# Minibinder variants against the stage III sporulation protein AH site

The site on this target sets two chemical demands side by side. Strands present a greasy surface of valine, leucine and isoleucine, while acidic and basic side chains from a neighbouring helix and from the strands sit around it. A binder has to cover the greasy part and also answer the charges at its border. The target is stage III sporulation protein AH from Syntrophaceticus schinkii, possibly one domain of it; the protein takes part in spore formation. The binder is a 70-residue minibinder built from helices. All structures and binding effects described here are computed, not measured, and they may be wrong.

Target sequence: MLKEIAGNPASSVETRDHAQQQLMKITERTAREVELEKLVVAQGFKDAVVLIQDQSATVIIQGTSLSGSEAEKIKDVVGRVALLEPGSIYVIPKP

Starting design: SLEEELAEAKARLMRLMGFPPELAKLIVPAGEHRKVARMVMGMGGGSPEEDAAIEETVERIEELEAEIAS

Folding the sequences together gives this model.
Amino acid sequence: MLKEIAGNPASSVETRDHAQQQLMKITERTAREVELEKLVVAQGFKDAVVLIQDQSATVIIQGTSLSGSEAEKIKDVVGRVALLEPGSIYVIPKP
Amino acid sequence: SLEEELAEAKARLMRLMGFPPELAKLIVPAGEHRKVARMVMGMGGGSPEEDAAIEETVERIEELEAEIAS
Repeated sequence: MLKEIAGNPASSVETRDHAQQQLMKITERTAREVELEKLVVAQGFKDAVVLIQDQSATVIIQGTSLSGSEAEKIKDVVGRVALLEPGSIYVIPKP
Repeated sequence: SLEEELAEAKARLMRLMGFPPELAKLIVPAGEHRKVARMVMGMGGGSPEEDAAIEETVERIEELEAEIAS
């Protein structure tokens, strides 16, 4: 049984459809960000925040420094999951 | 202008979070200042006063964006 769609007869179908599409896009991106954060933490990092944009990703890592090999591990994991080129992945340490 | 005030508020938010303002586009997706601010405050390391300033600055950004859109 389809749930009753709560519609406001005064609002357009286009307006409700646009809102539903935006919610779905945000939900999908948030799910990917959470998955990537878990994978980054699994590499041995204390805490991470992953922020996905259209063609790039930014990874904020708790810590004062990050080795070149650590940065490359993070870019490799994020690039494979998010389907991004390594040059579009930015890893930023936050003390 | 409102757009200049918005740019200044965004730069201030970046500094309060501990980042150079030049990294704003990399760190804060358009329209997601509150989300990023909450995630950064959740990482810790800030004082209650710094966190309050971050919240205030996010509110200022949201006010300015609403003014520009009206």

On the target, Arg29, Glu33 and Glu37 lie on helices. Val49, Leu51, Ile60 and Ile92 supply much of the greasy strand surface, with Asp47, Thr58, Gln62, Tyr90 and Lys94 also on strands and Gln53 in a loop. In the starting design, binder helix 3 crossed this surface through Lys35, Val36, Met39, Val40 and Met43. Helix 2 and the loops on either side of it added Phe19, Leu26, Ile27, Pro29 and Glu32, and Met17 on helix 1 reached Lys94 through its backbone. The starting design was the first working design, and each variant below was compared with the working design of its moment.

1. Judged against the working design, Leu26→Ile was predicted to confer much diminished binding to the target, so the starting design was kept. Leu26 sits on binder helix 2, where its backbone hydrogen-bonded to target Thr58 and its side chain lay against target Tyr90. The model of the variant settled on no reliable placement, so no contacts can be read for Ile26. Both side chains are greasy and equal in size, and the old contacts alone do not explain so large a loss.

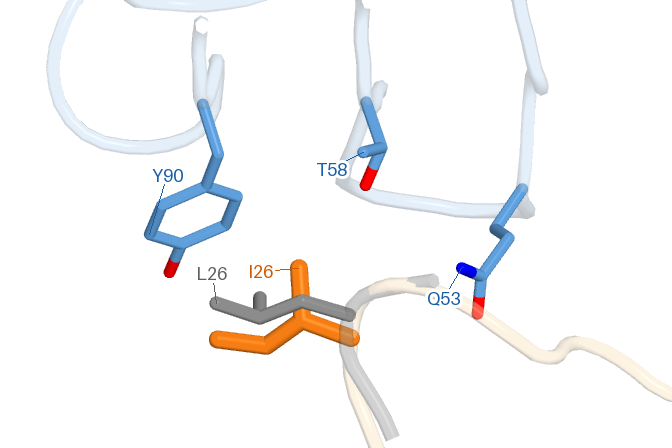
Close-up of Leu26→Ile with target residues Gln53, Thr58 and Tyr90; the old side chain is gray, the new one orange and the target's residues blue. Only one of the repeated predictions is pictured each time, with dashes for its possible hydrogen bonds; the text follows the consensus of the predictions, so the two can differ.

2. Upon Met39→Phe, the complex with the target was predicted to form far more readily, and this variant became the working design. Residue 39 is on helix 3, over the strands. Met39 had touched target Val49 and Leu51; Phe39 lay against Asp47, Ala48, Val49, Ile60, Gln62 and Lys94. The whole pose shifted. Binder Pro29 and Glu32 gained contact with Leu51, and Glu32 came near the like-charged Glu33, while Phe19 lost Ile92 and Leu26 lost both Thr58 and Tyr90. A likely reason for the gain is that the large aromatic ring covers more of the greasy strand surface than methionine did.

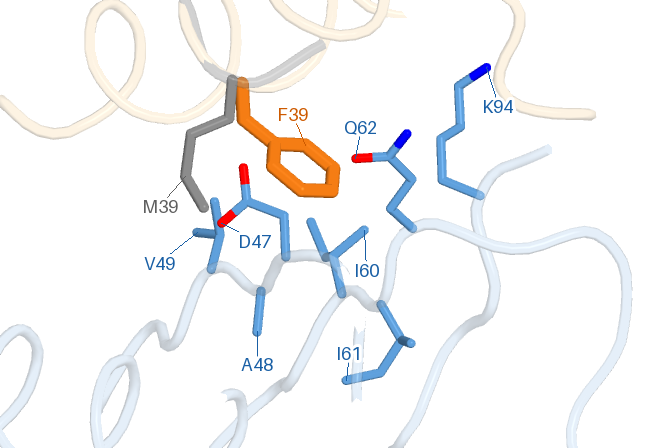
Close-up of Met39→Phe, the old binder laid onto the new pose, with target residues Asp47, Ala48, Val49, Ile60, Ile61, Gln62 and Lys94.

3. Mutant Phe39→Trp; target binding was predicted to be preserved, at about the same level, and the working design stayed as it was. Trp39 kept every target contact of Phe39, from Asp47 to Lys94, and added a hydrogen bond to Asp47. Elsewhere, binder Glu32 packed against Arg29 and Lys35 against Leu51. Both side chains are large, greasy and aromatic, which probably explains why they were interchangeable here. The extra hydrogen bond brought no visible predicted benefit.

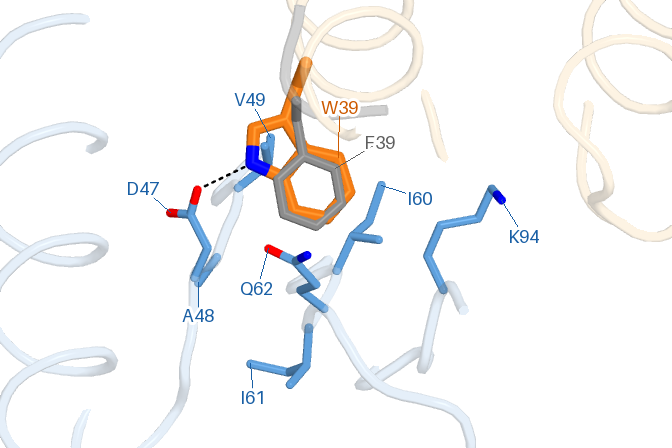
Close-up of Phe39→Trp with target residues Asp47, Ala48, Val49, Ile60, Ile61, Gln62 and Lys94.

4. Following Met17→Glu, binding to the target was predicted to be enhanced, and the variant was taken forward as the working design. Residue 17 is on helix 1, and its recorded contact was the same before and after: a hydrogen bond from the binder's backbone to target Lys94. Neither side chain made a contact of its own. A negative charge in the neighbourhood of a positive lysine may be mildly favourable even without touching it, but that is an inference, as the contacts themselves show no difference.

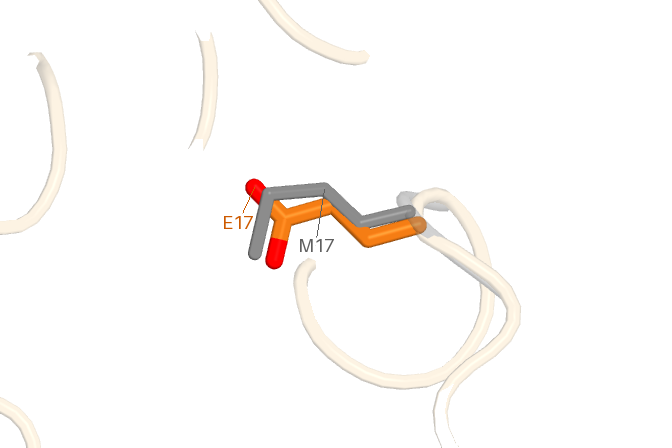
Close-up of Met17→Glu, where no target residue is close enough to be drawn.

5. Should Ile27→Val/Glu32→Ile be adopted, the target was predicted to be held far more weakly, and the working design did not change. Ile27, on helix 2, had only grazed target Gln53, and Val27 made no lasting contact. Glu32, in the loop before helix 3, had formed a salt bridge with Arg29 and touched Leu51, though it also sat near the like-charged Glu33. Ile32 kept only Leu51. Pro29 lost Leu51 and Phe39 lost Lys94, while Lys35 gained Leu51. The missing charge pair with Arg29 is a plausible cause, but the two mutations were not separated.

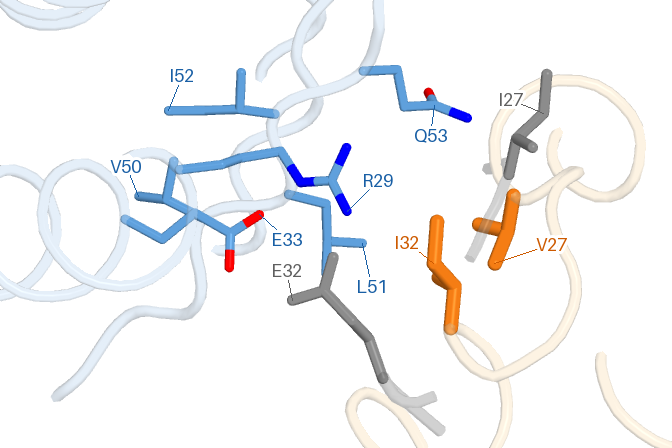
Close-up of Glu32→Ile and Ile27→Val with target residues Arg29, Glu33, Val50, Leu51, Ile52 and Gln53.

6. Judged against the working design, Phe19→Tyr/Ala69→Leu was predicted to confer diminished binding to the target, and the variant was set aside. Phe19, in the loop between helices 1 and 2, had packed against target Ile60 and Lys94; Tyr19 kept Lys94 and lost Ile60. On helix 4, Ala69 had made a marginal contact with Met1, and Leu69 made none that lasted. Tyrosine's added polar hydroxyl may suit greasy Ile60 less well, though the pair of mutations leaves the share of each unknown.

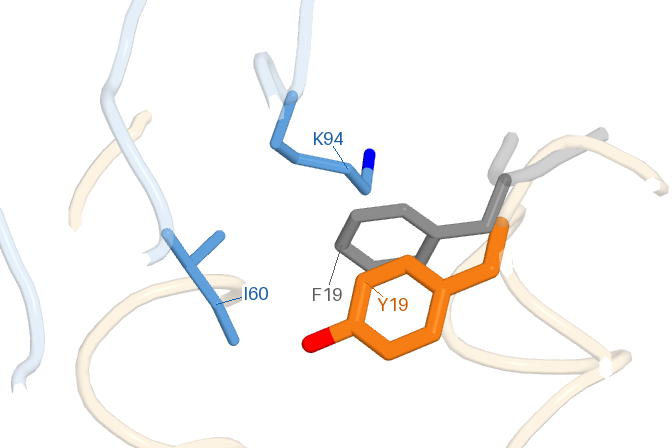
Close-up of Phe19→Tyr with target residues Ile60 and Lys94.

7. Upon Phe39→Arg, the complex with the target was predicted to form far less readily, and Phe39 was retained. The position is the one on helix 3 where phenylalanine lay across Asp47, Ala48, Val49, Ile60, Gln62 and Lys94. With arginine the model gave no dependable pose, so the new contacts are unknown. The likely problem is a charged side chain in place of a greasy one over Val49 and Ile60, with the equally positive Lys94 close by.

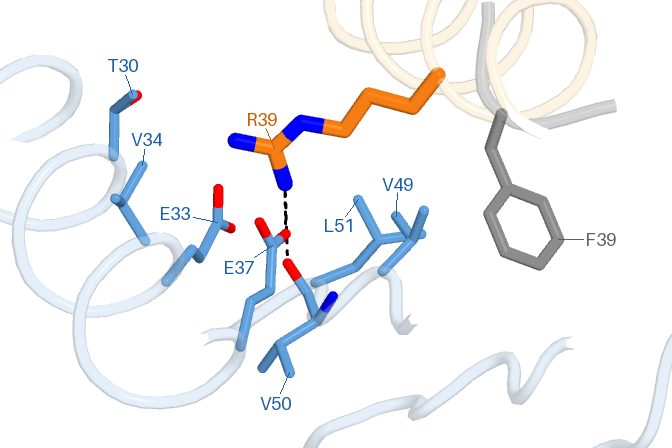
Close-up of Phe39→Arg with target residues Thr30, Glu33, Val34, Glu37, Val49, Val50 and Leu51.

8. Mutant Phe39→Leu; target binding was predicted to be greatly diminished, and the working design stood. The contacts at stake were again those of Phe39 with Asp47, Ala48, Val49, Ile60, Gln62 and Lys94, and again no trustworthy placement was found for the variant. Leucine is greasy, so polarity cannot be the objection. It is smaller than phenylalanine and has no aromatic ring, and it probably leaves part of the strand surface uncovered.

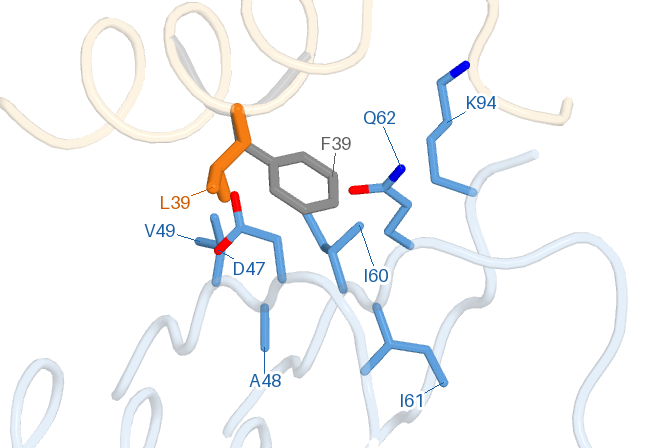
Close-up of Phe39→Leu, the variant laid onto the earlier design's pose, with target residues Asp47, Ala48, Val49, Ile60, Ile61, Gln62 and Lys94.

9. Following Gly18→Arg/Glu32→Leu, binding to the target was predicted to be greatly reduced, and neither mutation was kept. Residue 18, in the loop after helix 1, made no more than a glancing contact with target Lys94 as glycine or as arginine. Glu32 had paired with Arg29 and touched Leu51, with Glu33 nearby; Leu32 held on to Leu51 alone. Phe39 also lost Lys94. An uncharged side chain cannot replace the salt bridge to Arg29, which may account for much of the loss, but a second positive charge near Lys94 could have contributed too.

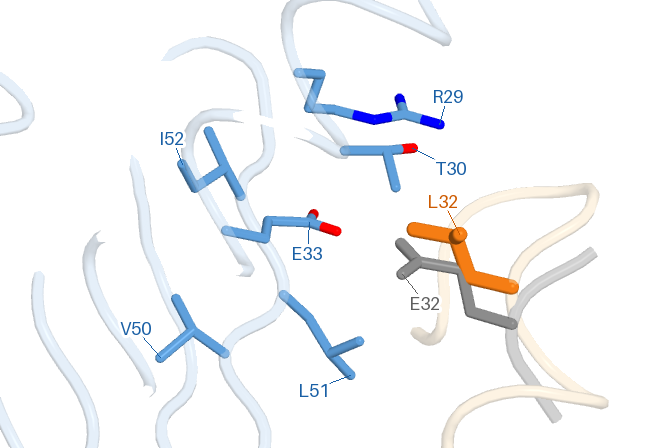
Close-up of Glu32→Leu with target residues Arg29, Thr30, Glu33, Val50, Leu51 and Ile52.

10. Should Gly18→Ser/Ile27→Val be adopted, the target was predicted to be held more weakly, so the working design remained in place. Ser18 had the same slight contact with target Lys94 as Gly18. On helix 2, Ile27 had just brushed Gln53, whereas the backbone of Val27 hydrogen-bonded to it. A hydrogen bond was therefore gained while the predicted binding fell. The contacts do not explain this result, nor do they show which mutation was responsible.

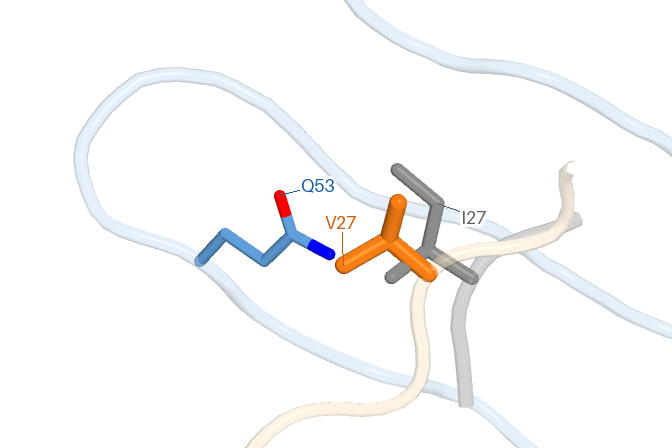
Close-up of Ile27→Val with target residue Gln53.

11. Judged against the working design, Glu17→Leu/Gly44→Arg was predicted to confer diminished binding to the target, and the working design kept Glu17 and Gly44. The backbone of residue 17 still hydrogen-bonded to target Lys94. Residue 44, in the loop after helix 3, had no lasting target contact before or after. Glu32 gained packing against Arg29, and Phe39 lost Lys94. Removing a negative charge from the vicinity of Lys94 may have cost something, but the added arginine could equally be to blame.

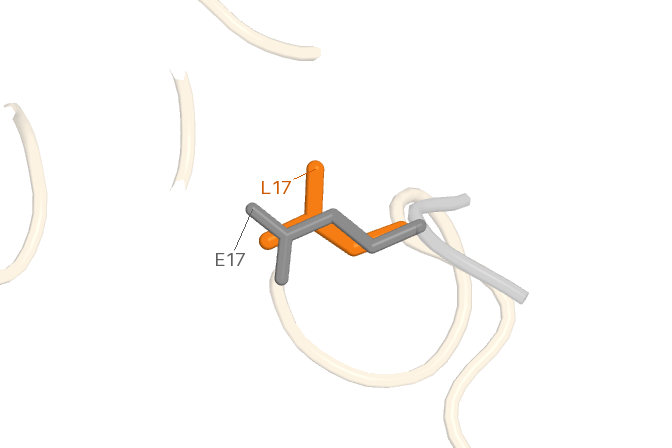
Close-up of Glu17→Leu, where no target residue is close enough to be drawn.

12. Upon Leu23→Ser/Pro29→Ala, the complex with the target was predicted to form more readily, and the double variant became the working design. Both residues are on helix 2. Ser23 still packed against target Ile92, as Leu23 had. Pro29 had packed against Leu51 and Gln53; Ala29 gave that up, and its backbone hydrogen-bonded to Gln53. Nearby, Leu26 packed against Tyr90 again, Ile27 reached Ile60 and Ala30 reached Leu51. The smaller alanine may have let helix 2 settle better, but the mutations were made together and the gain cannot be assigned to either.

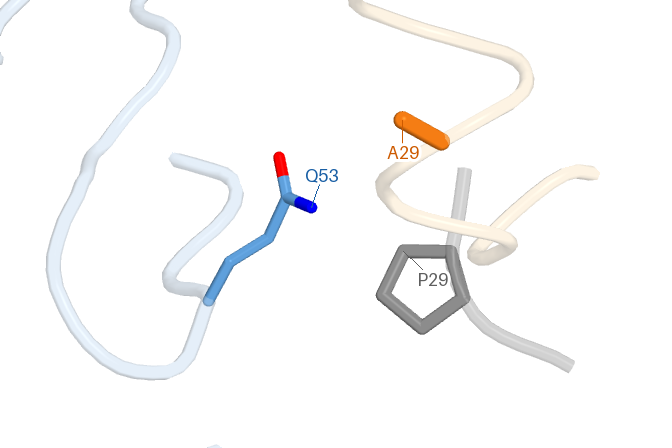
Close-up of Pro29→Ala, the old binder laid onto the new pose, with target residue Gln53.

13. Mutant Ala29→Arg/Ala30→Ser; target binding was predicted to be greatly diminished, and both alanines stayed. In the working design, the backbone of Ala29 hydrogen-bonded to target Gln53, and Ala30 packed against Leu51 and Gln53. The variant had no reliable pose, so the fate of these contacts is unknown. A long, charged arginine is a poor replacement for a small alanine beside greasy Leu51, and is perhaps the more disruptive change, though the serine was not tested alone.

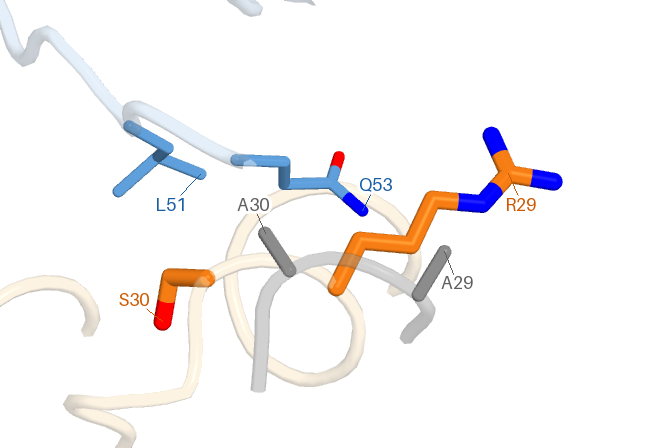
Close-up of Ala29→Arg and Ala30→Ser, the variant laid onto the earlier design's pose, with target residues Leu51 and Gln53.

14. Following Phe39→Tyr, binding to the target was predicted to be greatly reduced, and Phe39 was kept once more. Its contacts ran across Asp47, Ala48, Val49, Ile60, Gln62 and Lys94, and no confident placement emerged for Tyr39. Tyrosine keeps the aromatic ring and adds a polar hydroxyl, which may be unwelcome over this largely greasy patch. That is only a partial explanation, since tryptophan, which also carries a polar group, was tolerated in an earlier working design.

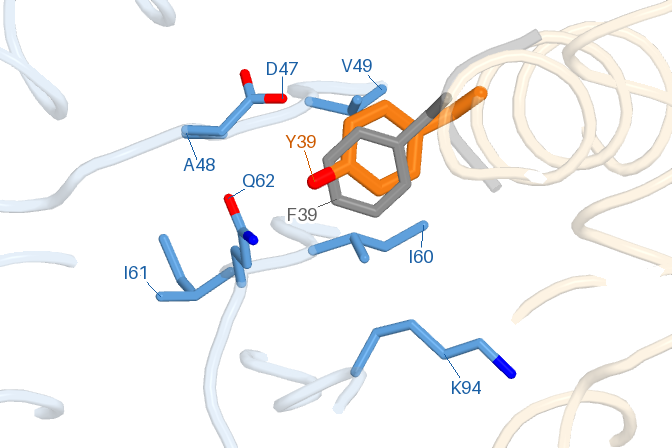
Close-up of Phe39→Tyr with target residues Asp47, Ala48, Val49, Ile60, Ile61, Gln62 and Lys94.

15. Should Lys35→Val be adopted, the target was predicted to be held far more weakly, and the lysine stayed. Lys35, on helix 3, did several jobs at once: it formed salt bridges with target Glu33 and Glu37, packed against Val49 and Leu51, and used its side chain to hydrogen-bond to the backbone of Val50. The variant's pose could not be trusted. Valine is greasy but short and uncharged, so it could not have answered the two glutamates, which is the probable reason for the loss.

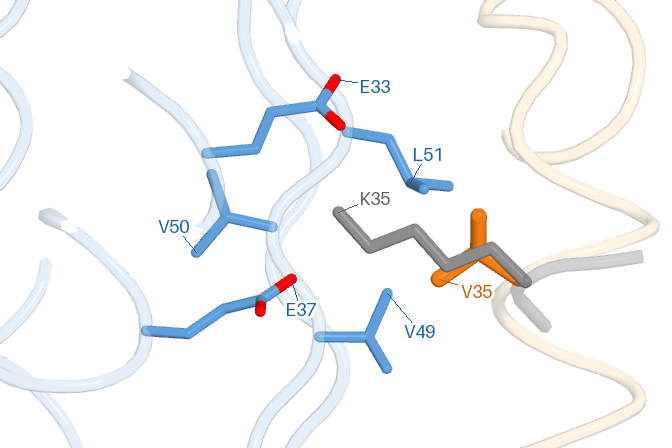
Close-up of Lys35→Val, the variant laid onto the earlier design's pose, with target residues Glu33, Glu37, Val49, Val50 and Leu51.

16. Judged against the working design, Ala66→Ile was predicted to confer essentially no change in binding to the target, and the working design was left alone. Residue 66 is on helix 4, at the margin of the interface. Ala66 had only a fleeting contact with target Met1, and Ile66 had no steady one. With so little contact to lose, a neutral result is unsurprising.

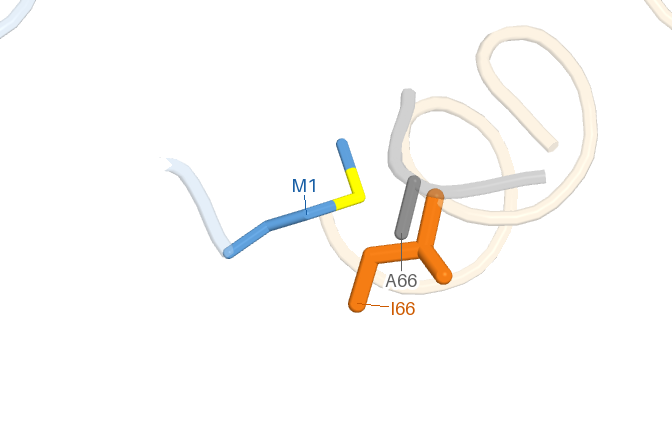
Close-up of Ala66→Ile with target residue Met1.

17. Upon Leu26→Tyr, the complex with the target was predicted to form about as readily, and Leu26 was retained. Leu26 had packed against target Tyr90; Tyr26 kept that contact and added Thr58. The larger aromatic side chain evidently fitted in the model, but its additional contact did not translate into a predicted gain.

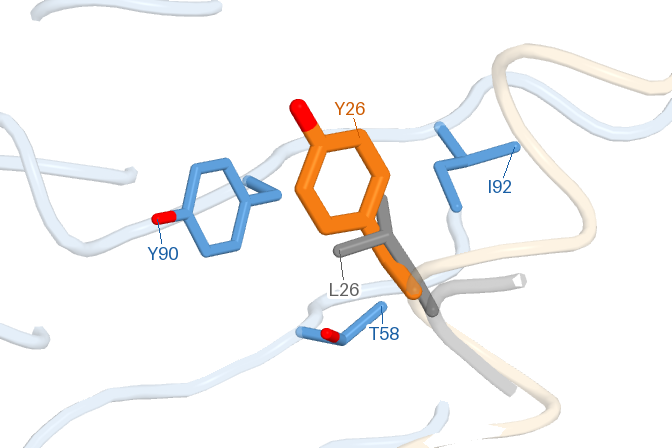
Close-up of Leu26→Tyr with target residues Thr58, Tyr90 and Ile92.

The best design overall was therefore the working design set by Leu23→Ser/Pro29→Ala, which also carried Met39→Phe and Met17→Glu. Its predicted binding was far better than that of the starting design.

Final design: SLEEELAEAKARLMRLEGFPPESAKLIVAAGEHRKVARFVMGMGGGSPEEDAAIEETVERIEELEAEIAS

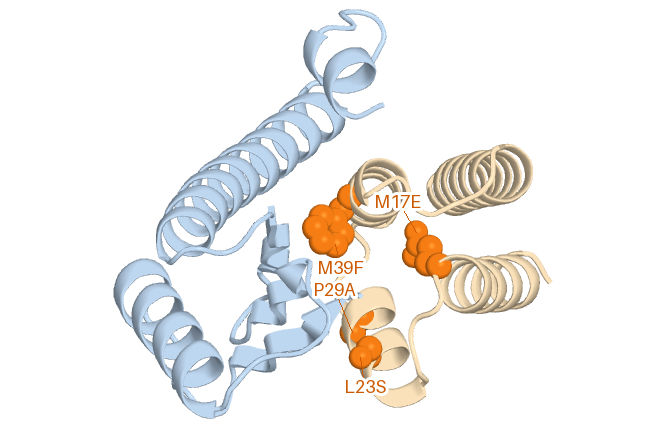
The whole final complex, target pale blue and binder pale orange, with the side chains that differ from the start shown as orange spheres.

**What this target wants from a binder**

The predictions favor a large, greasy aromatic side chain at binder position 39, over target Val49 and Ile60 and reaching Asp47, Gln62 and Lys94. Phenylalanine and tryptophan were about equal there; methionine was much poorer, as were leucine, tyrosine and arginine. Next to it, position 35 favors a long, positively charged side chain that can pair with target Glu33 and Glu37, and valine was a poor substitute for lysine.

Position 32 appears to want a negative charge facing target Arg29. Both greasy replacements went with large predicted losses, though each was accompanied by another mutation. Position 17 may also favor a negative charge near Lys94: glutamate alone improved on methionine, while the later loss with leucine was shared with an arginine at position 44.

On helix 2, the predictions favor small residues at 29 and 30, beside Leu51 and Gln53, although every test there involved paired mutations. Position 26 accepted leucine or tyrosine against Tyr90 but not isoleucine, for reasons the contacts leave open. Phenylalanine at 19 looks preferable to tyrosine, again with a second mutation in play. Val36 and Met43 also touch the strands but were never varied, so nothing can be said about alternatives. The main things to avoid are a charged or undersized side chain at 39 and the loss of the charges at 35 and, more tentatively, 32. Extra bulk at position 66, on the margin, offered no predicted return.